The target was a globin domain-containing protein from Streptosporangiales: MNPQLLKENFALVAGNGDDVAAYFYADLFERDPALRPMFPASMAKQHEMLLTALTQIVGLVDNVPDLVPYLQDLGRRHRGYGVTDDHYPVVGASLLATLRHFSGPEWDETLEQDWSAAYGVVADTMAAAGREG

The starting design was a 94-residue minibinder: SPAEAALAKARRLIAARLFWMLFYVEFHTPGDGEVAEEMERLIKEFREGADAEVFFDRLIEEAKKVSDPEVREFALEQIEENREEMKKAEAAAQ

This is the structural model for those sequences.
Amino acid sequence: MNPQLLKENFALVAGNGDDVAAYFYADLFERDPALRPMFPASMAKQHEMLLTALTQIVGLVDNVPDLVPYLQDLGRRHRGYGVTDDHYPVVGASLLATLRHFSGPEWDETLEQDWSAAYGVVADTMAAAGREG
Amino acid sequence: SPAEAALAKARRLIAARLFWMLFYVEFHTPGDGEVAEEMERLIKEFREGADAEVFFDRLIEEAKKVSDPEVREFALEQIEENREEMKKAEAAAQ
Repeated sequence: MNPQLLKENFALVAGNGDDVAAYFYADLFERDPALRPMFPASMAKQHEMLLTALTQIVGLVDNVPDLVPYLQDLGRRHRGYGVTDDHYPVVGASLLATLRHFSGPEWDETLEQDWSAAYGVVADTMAAAGREG
Repeated sequence: SPAEAALAKARRLIAARLFWMLFYVEFHTPGDGEVAEEMERLIKEFREGADAEVFFDRLIEEAKKVSDPEVREFALEQIEENREEMKKAEAAAQ
């Protein structure tokens, strides 16, 4: 995976602000409606936390010593509210759909492969930390 | 029993929402680590069957210790909303 490519693409996507998070959660809940009641009625704070988490992860994607502890802590927290290993693929699908949507014509097979690889590492790290709990 | 299953499901969903509230607290007030740690412990015990009224009373007392007033208000609001949801679930199971 190419960290510079991911950082450049995320900068493009993040220019859309809160709409990115709104799209992500709308897509996620369409894919898995059973997730919706696990979240609060107002999603505004979840949008803020998602955008911040994505920004932190992308910012650390080329700094593995700092990235891994951040992901481990995040995974432990997600386990606390009932997220299981089966949820990570659905989250990944929604994330890739969201990145593709806001990238528009910039989206290509290289970006898809690099984001898929990055998400695989993120999800595996978070899931492993959640199983410790 | 169907009533016990419904109450266990309500506890799971309420705990999930309260863990989201806790994550928000931890994100915005990282200096409140001891408060966040105690809140986490209480929510885990509630998910596993601890007395609901005792849990909500204790969680409210911990949330009052959150240092940022806007974050504290949000936390207390979420706790009260979910306390009412648990009361509804208990009433429905009777």

The binder's first helix lay across a site that included the target's Pro37 to Pro40, Lys45 to Met49, and Arg77 to Tyr81. Methionines, prolines and aromatic rings offered greasy surfaces there, alongside charged side chains and exposed backbone. All structures and binding outcomes here were computed rather than measured.

## Mutant 1: A15M/F23I/Y24I

In the starting design, Phe23 touched the target's Met49, Leu74 and Arg77, Tyr24 touched its Lys45 and Met49, and Ala15 had no steady partner. The model suggested that A15M/F23I/Y24I left affinity far lower than before. No reliable bound structure emerged. Isoleucines may have covered too little of the surface the two rings had occupied.

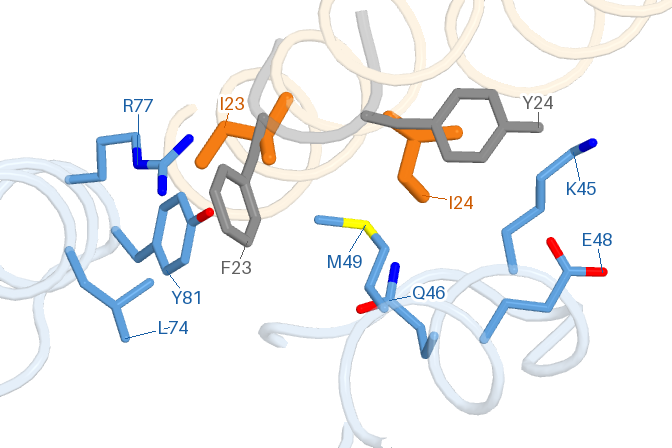
F23I and Y24I near target Lys45, Met49 and Arg77, with old side chains gray, new ones orange and target residues blue. Only one of the repeated predictions is pictured each time, with dashes for its possible hydrogen bonds; some don't hold up in repeat predictions, and the text doesn't count them.

## Mutant 2: F27N/R47Y

The binder's Phe27 rested on target Thr52, and its Arg47 hydrogen-bonded to the backbone of target Gly80. The F27N/R47Y variant was predicted to bind about as strongly as the running best. Asn27 only grazed the target's Met49 and Arg77, and Tyr47 made no lasting contact, suggesting that neither original interaction was essential. The starting design stayed in place.

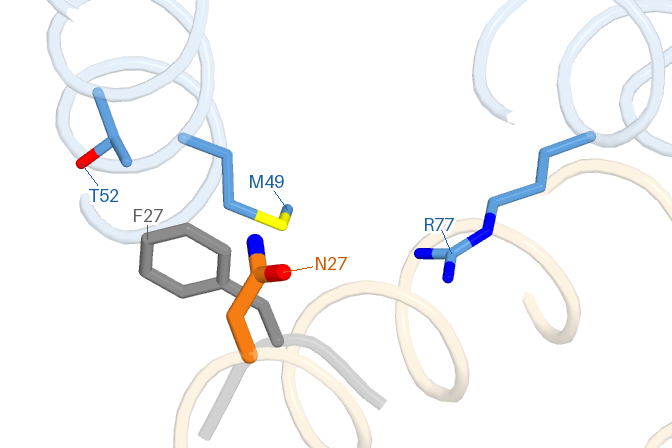
F27N beside target Met49, Thr52 and Arg77.

## Mutant 3: F23I/R47K/F74R

F23I/R47K/F74R replaced the binder's Phe23 by target Met49, Arg47 by target Gly80, and Phe74, which leaned on target Lys45. This variant lost much of its predicted affinity and could not be placed with confidence. Isoleucine may have fitted poorly, or the new arginine may have repelled the positive Lys45.

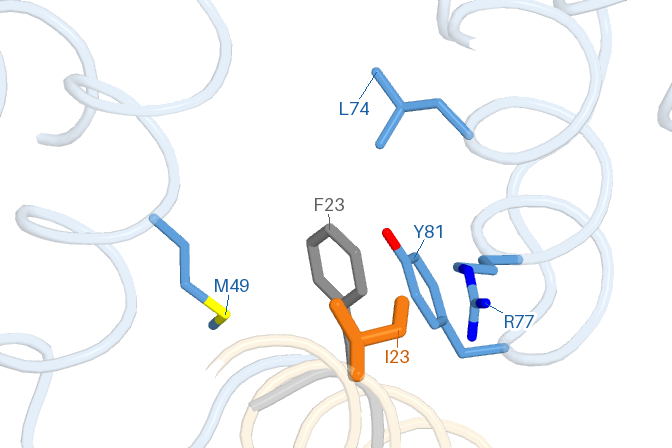
F23I, laid onto the earlier design's pose, near target Met49, Leu74 and Arg77.

## Mutant 4: F23W/E26A/F74E

F23W/E26A/F74E changed the same two binder phenylalanines along with Glu26, which formed a salt bridge with target Arg77. The modelled interaction lost considerable strength against the running best. Its geometry was uncertain, leaving tryptophan's bulk, the missing salt bridge and the loss of the Phe74 ring all as possible causes.

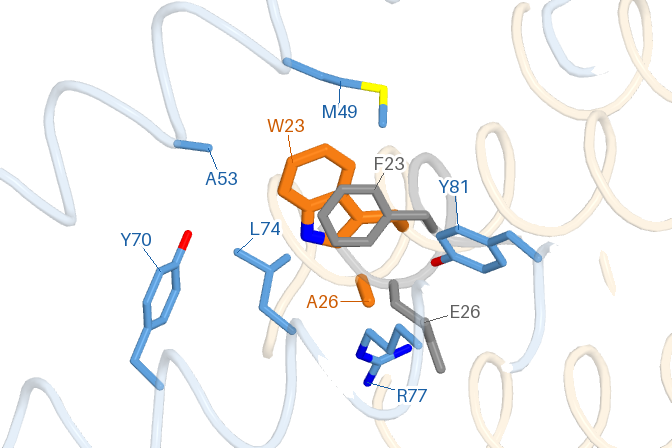
F23W and E26A near target Met49, Leu74 and Arg77.

## Mutant 5: A15Q/R17H

The binder's Arg17 hydrogen-bonded to the backbone of target Pro37, while its Ala15 had no regular contact. The model suggested that A15Q/R17H lowered affinity, and it gave no dependable pose. Histidine is shorter than arginine and may not have reached that backbone, though the glutamine could also have contributed.

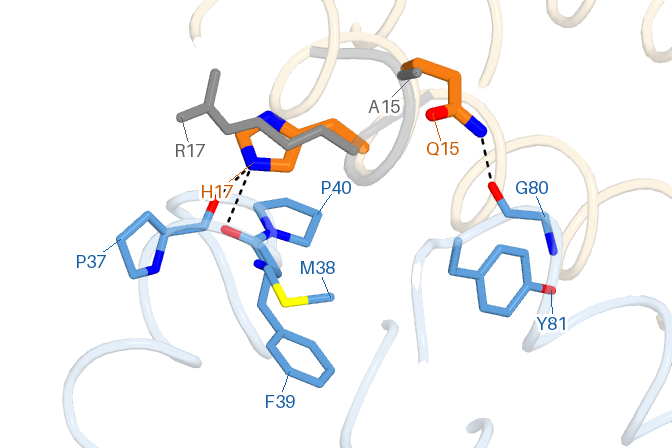
R17H and A15Q with target Pro37 to Pro40, Gly80 and Tyr81.

## Mutant 6: Y24F/F27I

Y24F/F27I altered the binder rings lying against the target's Lys45 and Met49 (Tyr24) and Thr52 (Phe27). The variant was expected to bind about as well as the running best and was not kept. Phe24 held the same partners, hinting that the hydroxyl was dispensable, while Ile27 settled against target Met49.

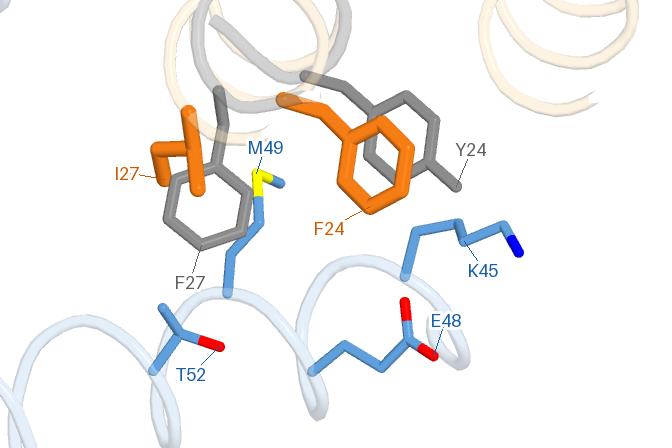
Y24F and F27I beside target Lys45, Glu48, Met49 and Thr52.

## Mutant 7: A15I/A16K/F23Q

A15I/A16K/F23Q changed the binder's unengaged Ala15, its Ala16 against target Met38 and Tyr81, and its Phe23 against target Met49, Leu74 and Arg77. The variant suffered a large loss of computed affinity. There was no trustworthy structure to inspect, but polar glutamine was plausibly a poor substitute for a greasy ring, and lysine may have been crowded.

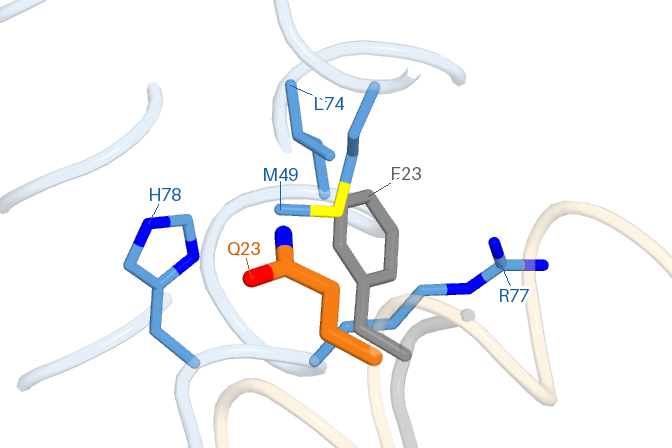
F23Q near target Met49, Leu74, Arg77 and His78.

## Mutant 8: A16D/F74Y

A16D/F74Y replaced the binder alanine touching target Met38 and Tyr81 and the phenylalanine touching target Lys45. The predicted interaction kept roughly the strength of the running best, without displacing it. Both new residues retained those partners, so position 16 apparently had room for a short, charged side chain.

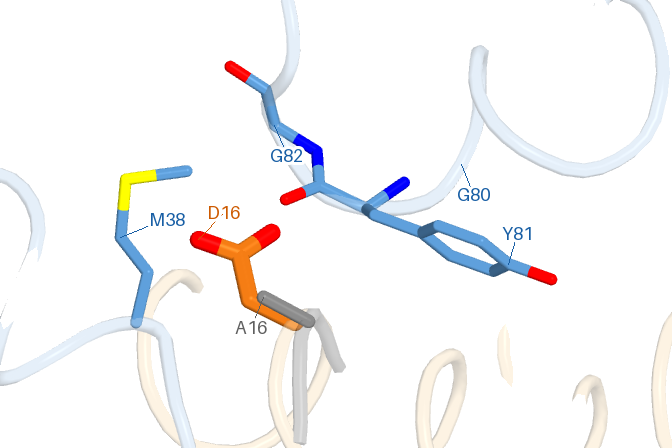
A16D beside target Met38, Gly80 and Tyr81.

## Mutant 9: F23I/F74L

F23I/F74L removed two binder rings, one against target Met49, Leu74 and Arg77 and the other against target Lys45. The model put affinity far below that of the running best and found no convincing pose. Every mutant carrying Ile23 had now fared badly, suggesting that branching next to the backbone fitted poorly there, although F23I was never tested alone.

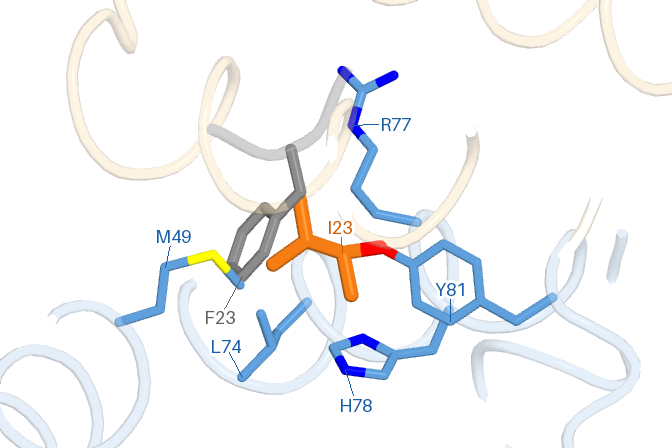
F23I among target Met49, Leu74, Arg77, His78 and Tyr81.

## Mutant 10: F19Y/W20L

The binder's Phe19 lay on target Gly80 and Tyr81, while its Trp20 spanned target Phe39, Pro40, Gln46, Met49 and Tyr81. The F19Y/W20L variant was predicted to bind about as strongly as the starting design, which remained the running best. Tyr19 kept both partners, Leu20 held target Phe39 and Tyr81, and binder Tyr24 gained a hydrogen bond to target Glu48. That bond may have offset leucine's smaller footprint.

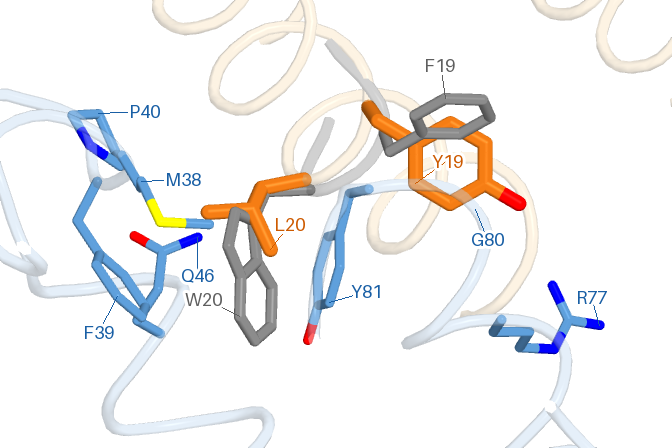
W20L and F19Y near target Phe39, Gln46, Gly80 and Tyr81.

## Mutant 11: L13I/R47E

The binder's Leu13 sat against target Pro37 and Met38, and its Arg47 bonded to the target's Gly80 backbone. The L13I/R47E variant gained predicted affinity and became the running best. Ile13 touched the same residues and Glu47 had no steady partner, so the contacts did not explain the gain.

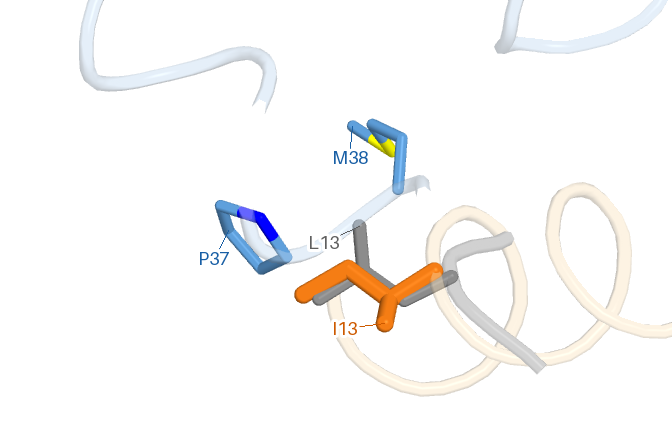
L13I against target Pro37 and Met38.

## Mutant 12: F23M/F27L/E47R

In the new running best, Phe23 touched target Met49, Leu74 and Arg77, Phe27 touched target Met49 and Thr52, and Glu47 was unengaged. With F23M/F27L/E47R, the modelled interaction gained strength, and all three mutations were carried forward.

Met23 nestled against the target's Met49, His78 and Tyr81, Leu27 brushed its Met49 and Thr52, and Arg47 recovered the Gly80 hydrogen bond. Flexible, unbranched and nonpolar, methionine may have suited this spot in a way that isoleucine, tryptophan and glutamine did not, but its contribution was not isolated.

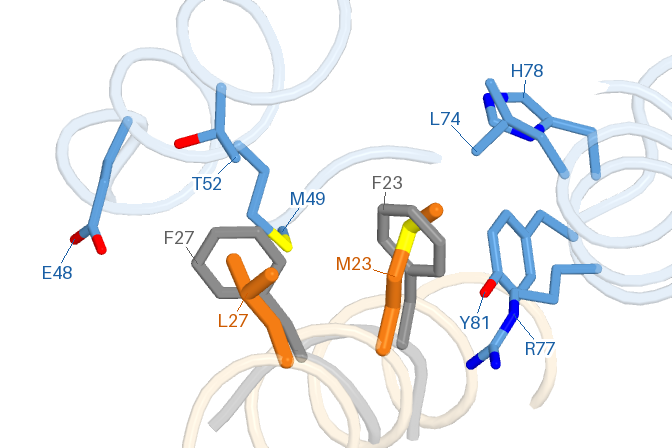
F23M and F27L near target Met49, Thr52, His78 and Tyr81.

## Mutant 13: F19W/E26K

F19W/E26K enlarged the binder ring on target Gly80 and Tyr81 and reversed the charge paired with target Arg77. The model suggested that this left affinity far lower than before, with no secure placement. Lysine facing arginine probably turned attraction into repulsion, though tryptophan may also have been too large.

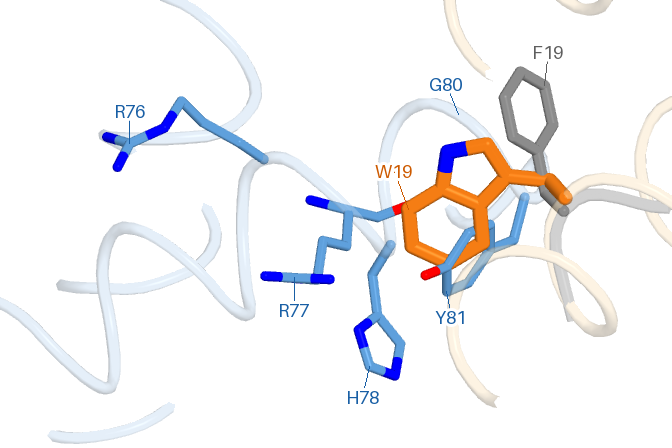
F19W, laid onto the earlier design's pose, near target Arg77, Gly80 and Tyr81.

## Mutant 14: Y24T/F74V

The binder's Tyr24 and Phe74 both pressed on target Lys45, with Tyr24 also reaching target Met49. The Y24T/F74V variant was computed to bind much less strongly than the running best, and its pose was unresolved. Aromatic rings can cover the hydrocarbon stem of a lysine, and threonine and valine were probably too short to do so.

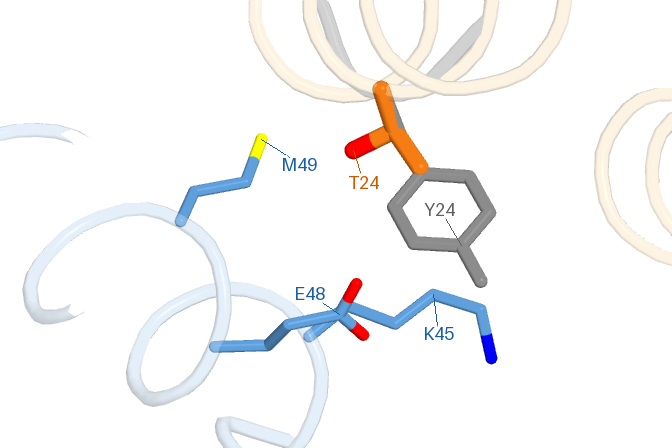
Y24T, laid onto the earlier design's pose, beside target Lys45, Glu48 and Met49.

## Mutant 15: R17Y/L27T

The binder's Arg17 now hydrogen-bonded to the target backbone at Pro37 and Phe39 and lay along Phe39 and Pro40. Its Leu27 only skimmed target Met49 and Thr52. The R17Y/L27T variant lost a great deal of predicted affinity and had no clear bound structure. Since position 27 had earlier tolerated polar asparagine, losing arginine's hydrogen bonds seemed the likelier cause.

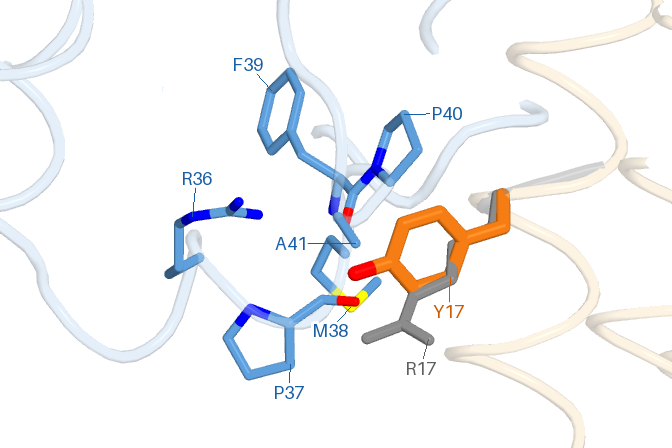
R17Y, laid onto the earlier design's pose, near target Pro37, Phe39 and Pro40.

## Mutant 16: R47T/F74Y

R47T/F74Y replaced the binder arginine bonded to target Gly80 and the phenylalanine resting on target Lys45. The predicted interaction gained strength over the running best, and both mutations were kept. Tyr74 stayed on Lys45, while Thr47 made no persistent contact. The contacts offered no clear reason, and F74Y had brought no gain when paired with A16D.

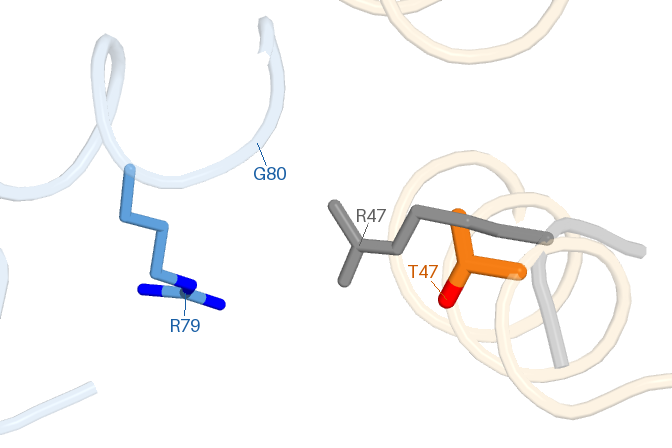
R47T near target Arg79 and Gly80.

## The best design and what the target wants

Mutant 16 was the best overall, with far stronger predicted binding than the start. It carried L13I/F23M/F27L/R47T/F74Y: SPAEAALAKARRIIAARLFWMLMYVELHTPGDGEVAEEMERLIKEFTEGADAEVFFDRLIEEAKKVSDPEVREYALEQIEENREEMKKAEAAAQ

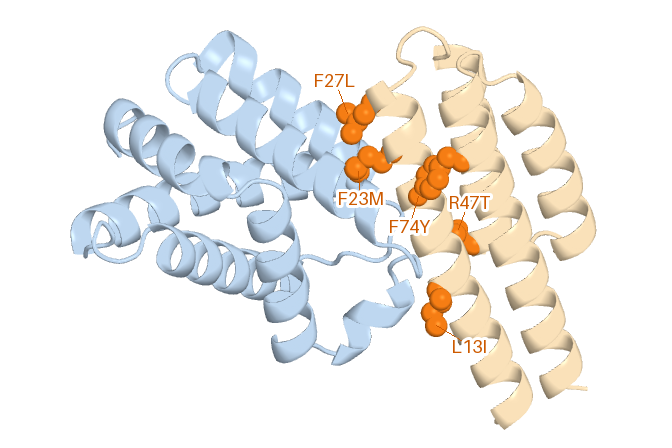
The final complex, with the target pale blue, the binder pale orange and side chains that differ from the start as orange spheres.

In this confidently modelled complex, the binder's first helix carried most of the interface. The predictions favored a nonpolar middle, with Met23 against the target's Met49, Arg77 and His78. They also favored phenylalanine or tyrosine at binder position 19, over target Gly80 and Tyr81, and at positions 24 and 74, around target Lys45. The binder's Ile13, Ala16, Trp20 and Leu27 completed the packing, though positions 16, 20 and 27 tolerated other side chains.

Polar contacts surrounded that middle. The binder's Arg17 held the target backbone, its Glu26 paired with target Arg77, and its His28 and Glu40, neither of them varied, met target Glu48 and Arg79 respectively. The hydrogen bond from binder position 47 appeared optional.

The predictions disfavored mutants that replaced the binder's Arg17 or Glu26, gave up the rings at 24 or 74, or put isoleucine, tryptophan or glutamine at 23. Because mutations always came in groups, each of these preferences remains an inference.